User: Gas vesicle protein F1 from Halobacterium salinarum offers a site where aromatic rings on loops lie among charged and polar side chains. How can a small binder cover those rings while satisfying their polar neighbours?

The target sequence: MTENLYTYGIIEQEDLELDVEGVAGAEQVYTVDYKTLSAVVSDIDTTDPERTDEDVEAHNNVLQEVLKHEEERTVVPMSFGMAFKSARTLKGVLRGARRALRSTLNDIEGTVELGVKILGPGDDTVPREEIQENVTDQLADLSINETENDLFTDRLIINKSYLVDFEKRDAFDSAIDDVEAEYDELTIQYTGPWPPYNFVDIHIGAEQQQGGR

The starting 85-residue minibinder: GNRERIARVRRLLERLMEAEDPAEVRRLFQQIADTLAEMPSEGKESGNPNYHIAVSSLMALRASGLGQPERARWIRENVLPYITN

In silico complex, binder last:
């Protein structure tokens, strides 16, 4: 009987077992089922894991492996640090959140998150608003949704996350190539694919497990 | 990489905790914000609660106009713990 389960994310019910490096030195990631849902987990010795760079990287790497393992799949990512005392406890949390998790899986079905940052010189030498409008227009029809992230420095012209269907990935990549070619004086950072972190709003059990109240 | 940018942000924050000259304060805020912006935008960065907390806390501090010693306390309590490792 395992001690605690660190949870990475939720998928459609599926038996997965991956030999990958997980949080806190875990060497295998597997699934715990509850009805139509599976939680992607690994064994861990605590319910309050430390947030180290190494473990945050492991968390995200596991999710990326799950996202593409054998075929692309829909993944509801959990924030770092969700660990439960047992499979029984985890299933109880999934039961309580079942409707929210099912709704989220449906909303993000067949999608990934892509990140786009465009940085300029931070002054008036470039037409910021024109660039913002042009890039937004080029990408808007290629995504289902987008979220604006803070433009917390003058150098940030675009800082957006995009929710993109698997089928639109190649078209989105091509549009980014076109943007890079048009604005070769700017720095474009294009990242992903990721599970849709910025398009899910799931707060299950983690607050109780973290003891922050 | 991002480890070098994190180290630079921490050094700049330590200088900002000591700074009193308004021009130096503005320059340090700008340098910190620019360094954070240069870090890749990605699911793992967006999903890392430390990054979101640090950016939000720094932006709130910048907007507040807090002087010393309150600025140093704010950074120590609300920013530095989230500029990891």
């Amino acid at each position: 009987m395992t001690e605690n389960l660190y949870t990475y994310g939720i998928i459609e019910q599926e038996d997965l077992e991956l030999d990958v490096e997980g949080v806190a030195g875990a060497e295998q990631v597997y699934t715990v089922d509850y009805k139509t849902l599976s939680a992607v987990v690994s064994d861990i010795d605590t319910t309050d894991p430390e947030r180290t760079d190494e473990d945050v990287e492991a968390h995200n790497n596991v999710l990326q492996e799950v996202l593409k393992h054998e075929e692309e799949r829909t993944v509801v990512p959990m924030s770092f640090g969700m660990a439960f005392k047992s499979a029984r406890t985890l299933k109880g949390v999934l039961r309580g959140a079942r409707r929210a998790l099912r709704s989220t899986l449906n909303d993000i079905e067949g999608t990934v998150e892509l990140g786009v940052k465009i940085l300029g010189p931070g002054d008036d030498t470039v037409p910021r608003e024109e660039i913002q409008e042009n890039v937004t227009d080029q990408l808007a029809d290629l995504s289902i949704n987008e979220t604006e992230n803070d433009l917390f420095t003058d150098r940030l012209i675009i800082n957006k996350s995009y929710l993109v269907d698997f089928e639109k990935r190649d078209a989105f990549d091509s549009a980014i190539d076109d943007v890079e070619a048009e604005y070769d004086e700017l720095t474009i950072q294009y990242t992903g694919p990721w599970p849709p972190y910025n398009f899910v709003d799931i707060h299950i059990g983690a607050e109780q497990q973290q003891g922050g109240r | 990489g991002n480890r070098e940018r994190i180290a630079r942000v921490r050094r700049l924050l330590e200088r900002l905790m000591e700074a009193e000259d308004p021009a130096e304060v503005r320059r340090l805020f700008q340098q910190i914000a620019d360094t954070l912006a240069e870090m890749p935008s990605e699911g793992k960065e967006s999903g890392n609660p430390n990054y979101h907390i640090a950016v939000s806390s720094l932006m709130a501090l910048r907007a507040s106009g807090l002087g010393q010693p309150e600025r140093a306390r704010w950074i120590r309590e609300n920013v530095l713990p989230y500029i990891t490792n």

Advisor: The starting design surrounds target F152 with L36, A37, V55 and M59 from its second and third helices. The loop between those helices runs past target K117, W194 and N60, while binder D34 and E38 make polar contacts with target T153 and R155. All structures and binding effects here are computed predictions, not measurements.

User: What does G43P do in the binder's loop?

Advisor: G43P is predicted to strengthen binding greatly. Glycine only grazes target W194 and Y197, whereas proline rests against both and against target E113. Its ring plausibly covers the aromatic surface while stiffening the loop, though the binder also shifts, so the effect may not be purely local. This mutant becomes the running best.

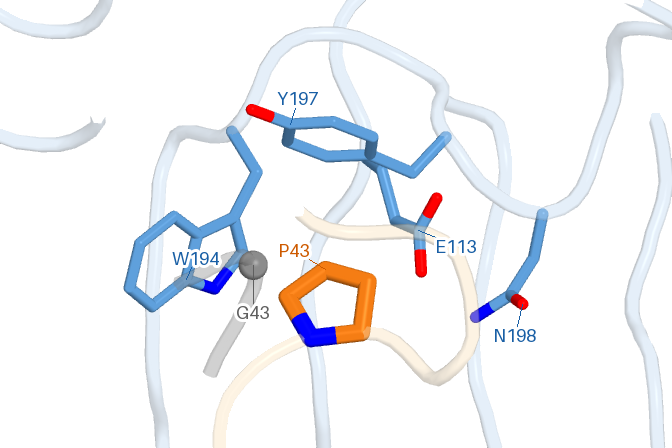
G43P beside target E113, W194, Y197 and N198, with the old side chain gray, the new one orange and target residues blue. The close-ups each come from a single predicted structure, whose polar contacts are dashed; the discussion ignores those that don't recur across predictions.

User: What about P40S with S46V, in the same loop?

Advisor: The pair leaves predicted binding about the same. Binder position 40 only brushes target Q189 either way. Valine at 46 keeps serine's contact with target Y197 and adds target H59, but binder P43 and N48 lose target E113 and V56, respectively. Gains and losses may cancel, and neither change is kept.

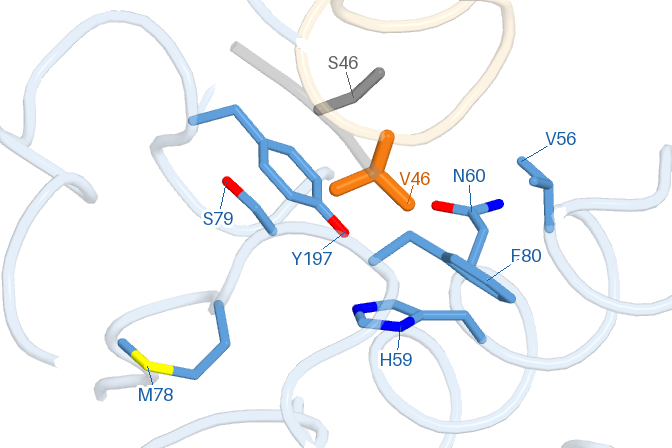
S46V among target residues including V56, H59, N60 and Y197.

User: And S46I alone?

Advisor: S46I is predicted to weaken binding. Isoleucine reaches target H59 and N60 as well as Y197, but binder E42 loses its hydrogen bond to target N60, and binder P43 leaves target E113. The larger side chain may gain its contacts by displacing its neighbours. Serine stays.

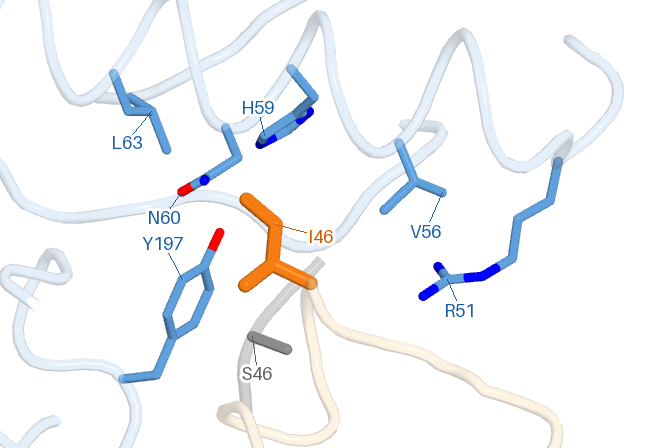
S46I with nearby target residues, including H59, N60 and Y197.

User: How does the mutant with D34Q and S41L fare?

Advisor: Predicted binding is much weaker. On binder helix 2, glutamine at 34 still lies against target R155 but lacks aspartate's hydrogen bond to target T153. In the loop, serine 41 only skims the target, while leucine presses on target G115 and makes a backbone hydrogen bond to target T191. Either the lost bond or the added bulk could be responsible, and both changes are dropped.

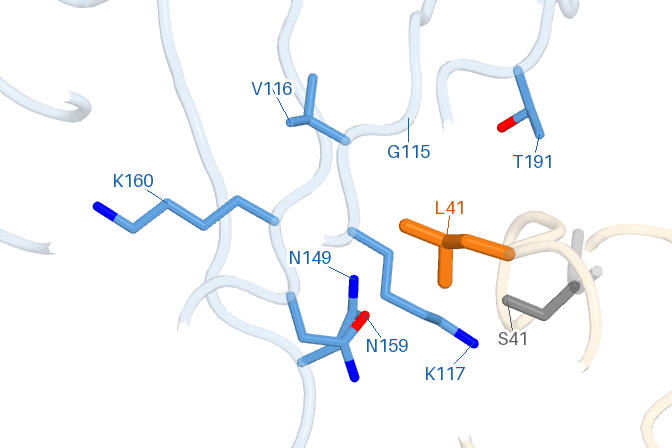
S41L among target residues including G115, K117 and T191.

User: What happens with N48G?

Advisor: The prediction is weaker binding. Asparagine rests against target V56, and glycine trades that contact for a backbone hydrogen bond to target R51. Binder E45 also comes away from target Y197. Glycine may leave this loop too flexible, and the running best still carries only G43P.

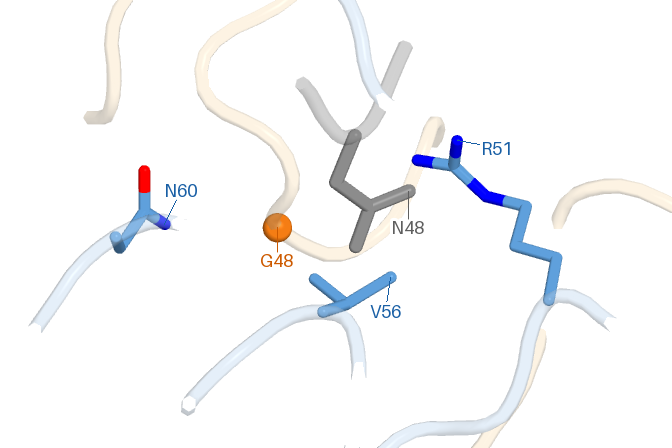
N48G near target R51, V56 and N60.

User: What does A33N do on helix 2?

Advisor: It is predicted to weaken binding. Alanine scarcely reaches target F152 and T153, while asparagine contacts F152 and hydrogen-bonds to its backbone. However, binder L36 loses that same residue, and binder M39 loses its backbone bond to target K117. Making the new bond may unseat the helix, and alanine is retained.

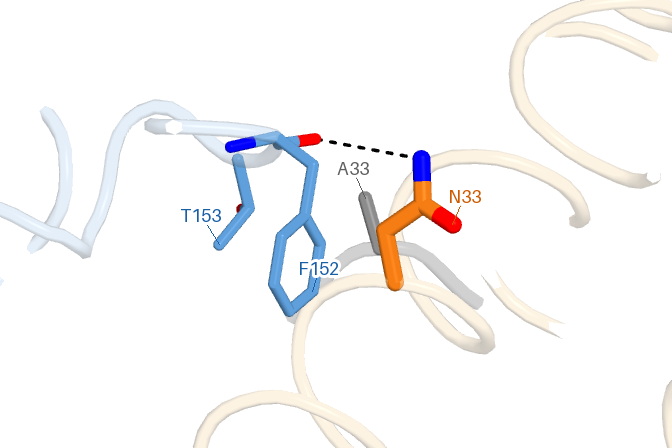
A33N next to target F152 and T153.

User: What about E42P together with E45N?

Advisor: These two loop changes are predicted to strengthen binding. Proline at 42 gives up glutamate's hydrogen bond to target N60 and most of its contact with target W194. Position 45 goes from leaning on target Y197 to hydrogen-bonding with target N198. A stiffer loop, the new bond or less negative charge could each help, so neither change gets sole credit. Both join G43P in the running best.

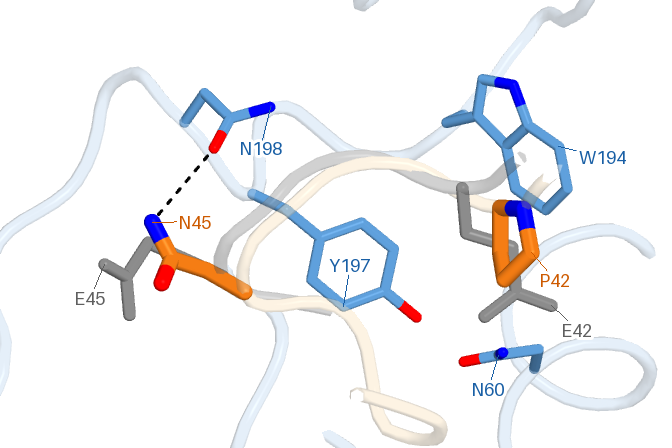
E42P and E45N with target N60, W194, Y197 and N198.

User: How does M39D behave, just after helix 2?

Advisor: M39D is predicted to weaken binding sharply. Both residues make a backbone hydrogen bond to target K117, so their direct contacts do not explain the result. Elsewhere, binder L36 loses target F152, and binder G47 loses its bond to target R51. Methionine may support the binder's own shape in a way that a short, charged side chain cannot. It stays in place.

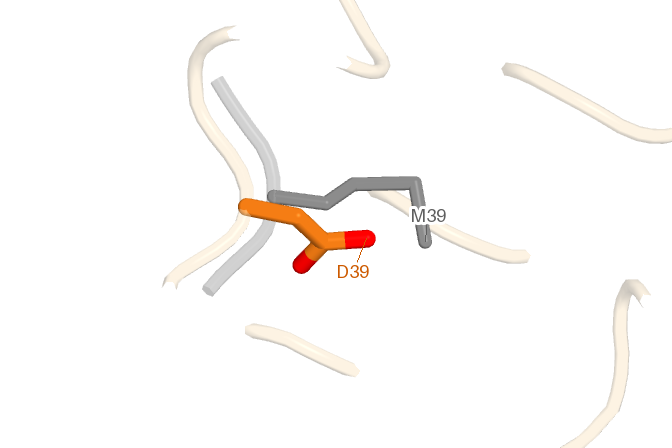
M39D, with no target residue close enough to be drawn.

User: And E38W, at the end of that helix?

Advisor: E38W probably weakens predicted binding, though the result is uncertain. Tryptophan keeps the backbone hydrogen bond to target Q189 but exchanges glutamate's salt bridge with target R155 for contact with target T187. The large ring may fit poorly on this polar patch. The running best is unchanged.

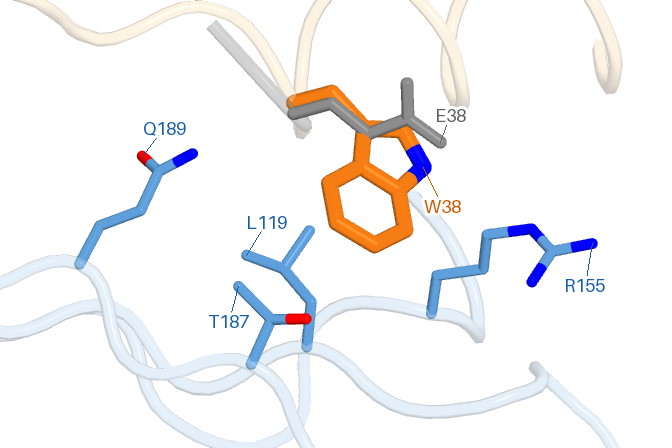
E38W beside target L119, R155, T187 and Q189.

User: What does E38S do at the same position?

Advisor: Predicted binding holds about level. Serine also gives up the salt bridge with target R155 and keeps the backbone bond to target Q189, while binder S41 gains a hydrogen bond to target K117. This suggests that the salt bridge is dispensable and that any cost of tryptophan comes more from its bulk. Glutamate is carried forward.

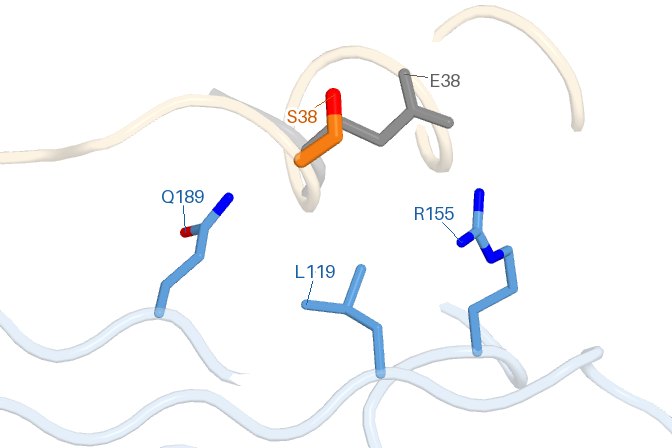
E38S beside target L119, R155 and Q189.

User: What about K44N in the loop?

Advisor: It makes little difference to predicted binding. Lysine offers a backbone hydrogen bond to target N198, whereas asparagine touches and hydrogen-bonds to both target Y197 and N198. Meanwhile binder P43 lifts away from target W194 and Y197, which may offset those gains. The change is not kept.

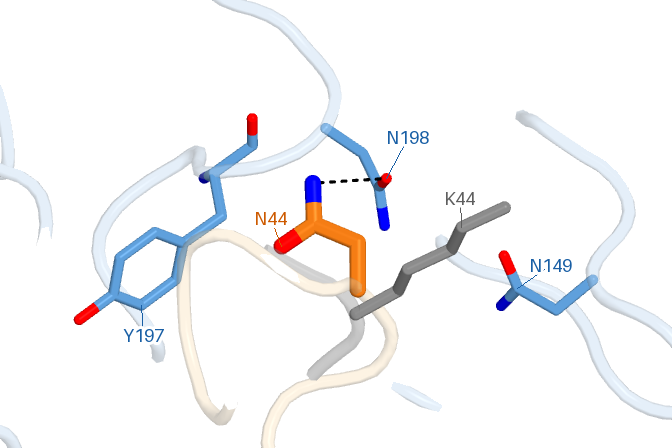
K44N near target N149, Y197 and N198.

User: How does D34L with S46Y compare?

Advisor: This mutant is predicted to bind more weakly than the running best. Leucine at 34 stays against target R155 but cannot keep the hydrogen bond to target T153. Tyrosine at 46 extends beyond target Y197 to V56, W194 and N60, hydrogen-bonding to the last, while binder N45 loses its bond to target N198. The lost bonds may outweigh the wider coverage, but the two changes cannot be separated. Both are set aside.

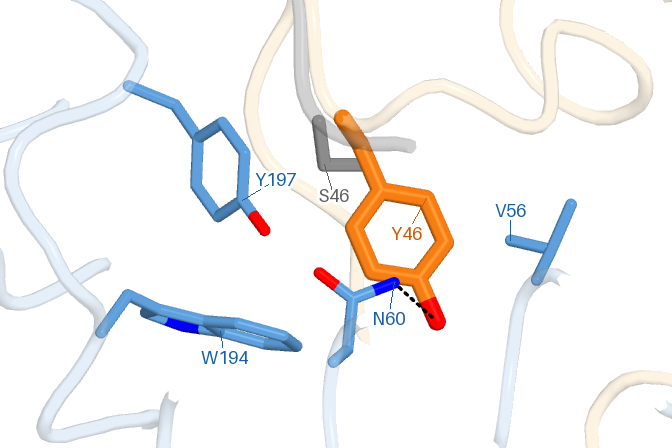
S46Y with target V56, N60, W194 and Y197.

User: What does G47P do?

Advisor: G47P is predicted to strengthen binding. Glycine makes backbone hydrogen bonds to target R51 and N60. Proline keeps the first and lays its ring against target H59, N60 and Y197, while binder S41 gains a bond to target K117. As at position 43, proline plausibly adds a compact nonpolar surface and restrains the loop. The change enters the running best.

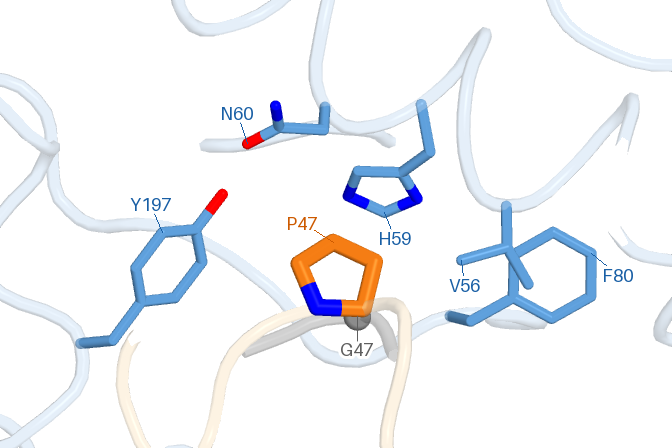
G47P among target V56, H59, N60, F80 and Y197.

User: And A33L?

Advisor: Binding is predicted to stay much as it is. Leucine makes fuller contact with target F152 than alanine does, but binder L36 loses that ring, and binder P47 loses target N60. As with asparagine here, one F152 contact seems to replace another, though a nonpolar side chain may be better tolerated. Alanine remains.

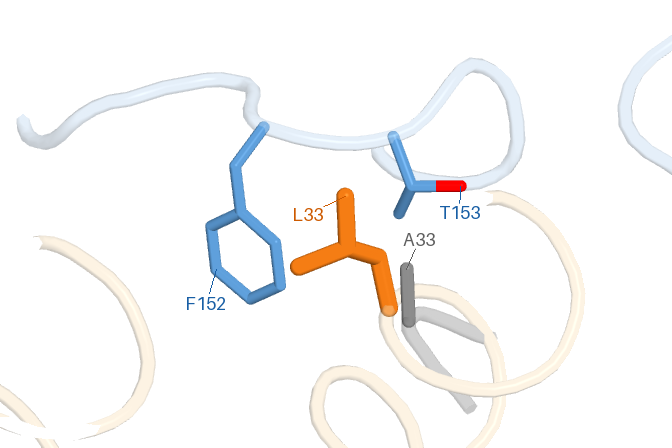
A33L next to target F152 and T153.

User: Which design is best overall?

Advisor: It is the one carrying E42P, G43P, E45N and G47P. It is predicted to bind far more strongly than the start, and its interface is modelled with confidence.

Its sequence: GNRERIARVRRLLERLMEAEDPAEVRRLFQQIADTLAEMPSPPKNSPNPNYHIAVSSLMALRASGLGQPERARWIRENVLPYITN

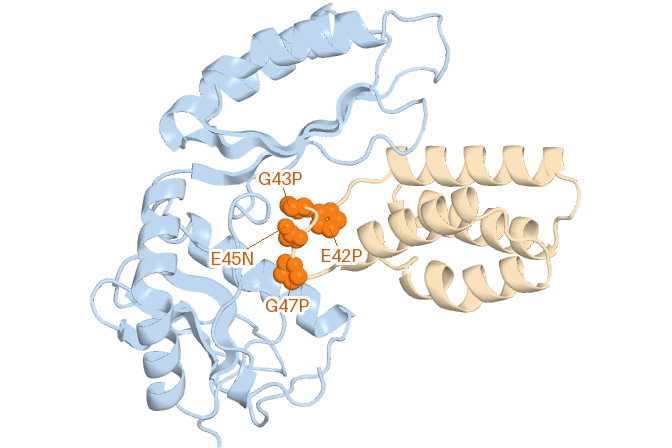
The whole final complex, with the target pale blue, the binder pale orange and the side chains that differ from the start as orange spheres.

User: What does this target want from a binder?

Advisor: The predictions favor a compact, probably stiff loop over target W194 and Y197. Prolines at binder 43 and 47 have the clearest support, since each helps as a single change. Binder P42 and N45 are favored as a pair, with the asparagine bonding to target N198.

Around target F152, the best model keeps nonpolar side chains at binder 36, 37, 55 and 59. Polar contacts border them: binder D34 bonds to target T153, and target K117 is held by binder S41, Y51 and the backbone at 37 and 39. Both mutants lacking D34 fare worse, though each carries a second change. Binder 38 accepts glutamate or serine.

In the binder, the predictions argue against aspartate at 39, glycine at 48, asparagine at 33, isoleucine at 46 and probably tryptophan at 38. Leucine at 41 and tyrosine at 46 are suspect, but only from paired changes. Overall, they favor side chains that add contact while leaving their neighbours seated on the target's aromatic rings.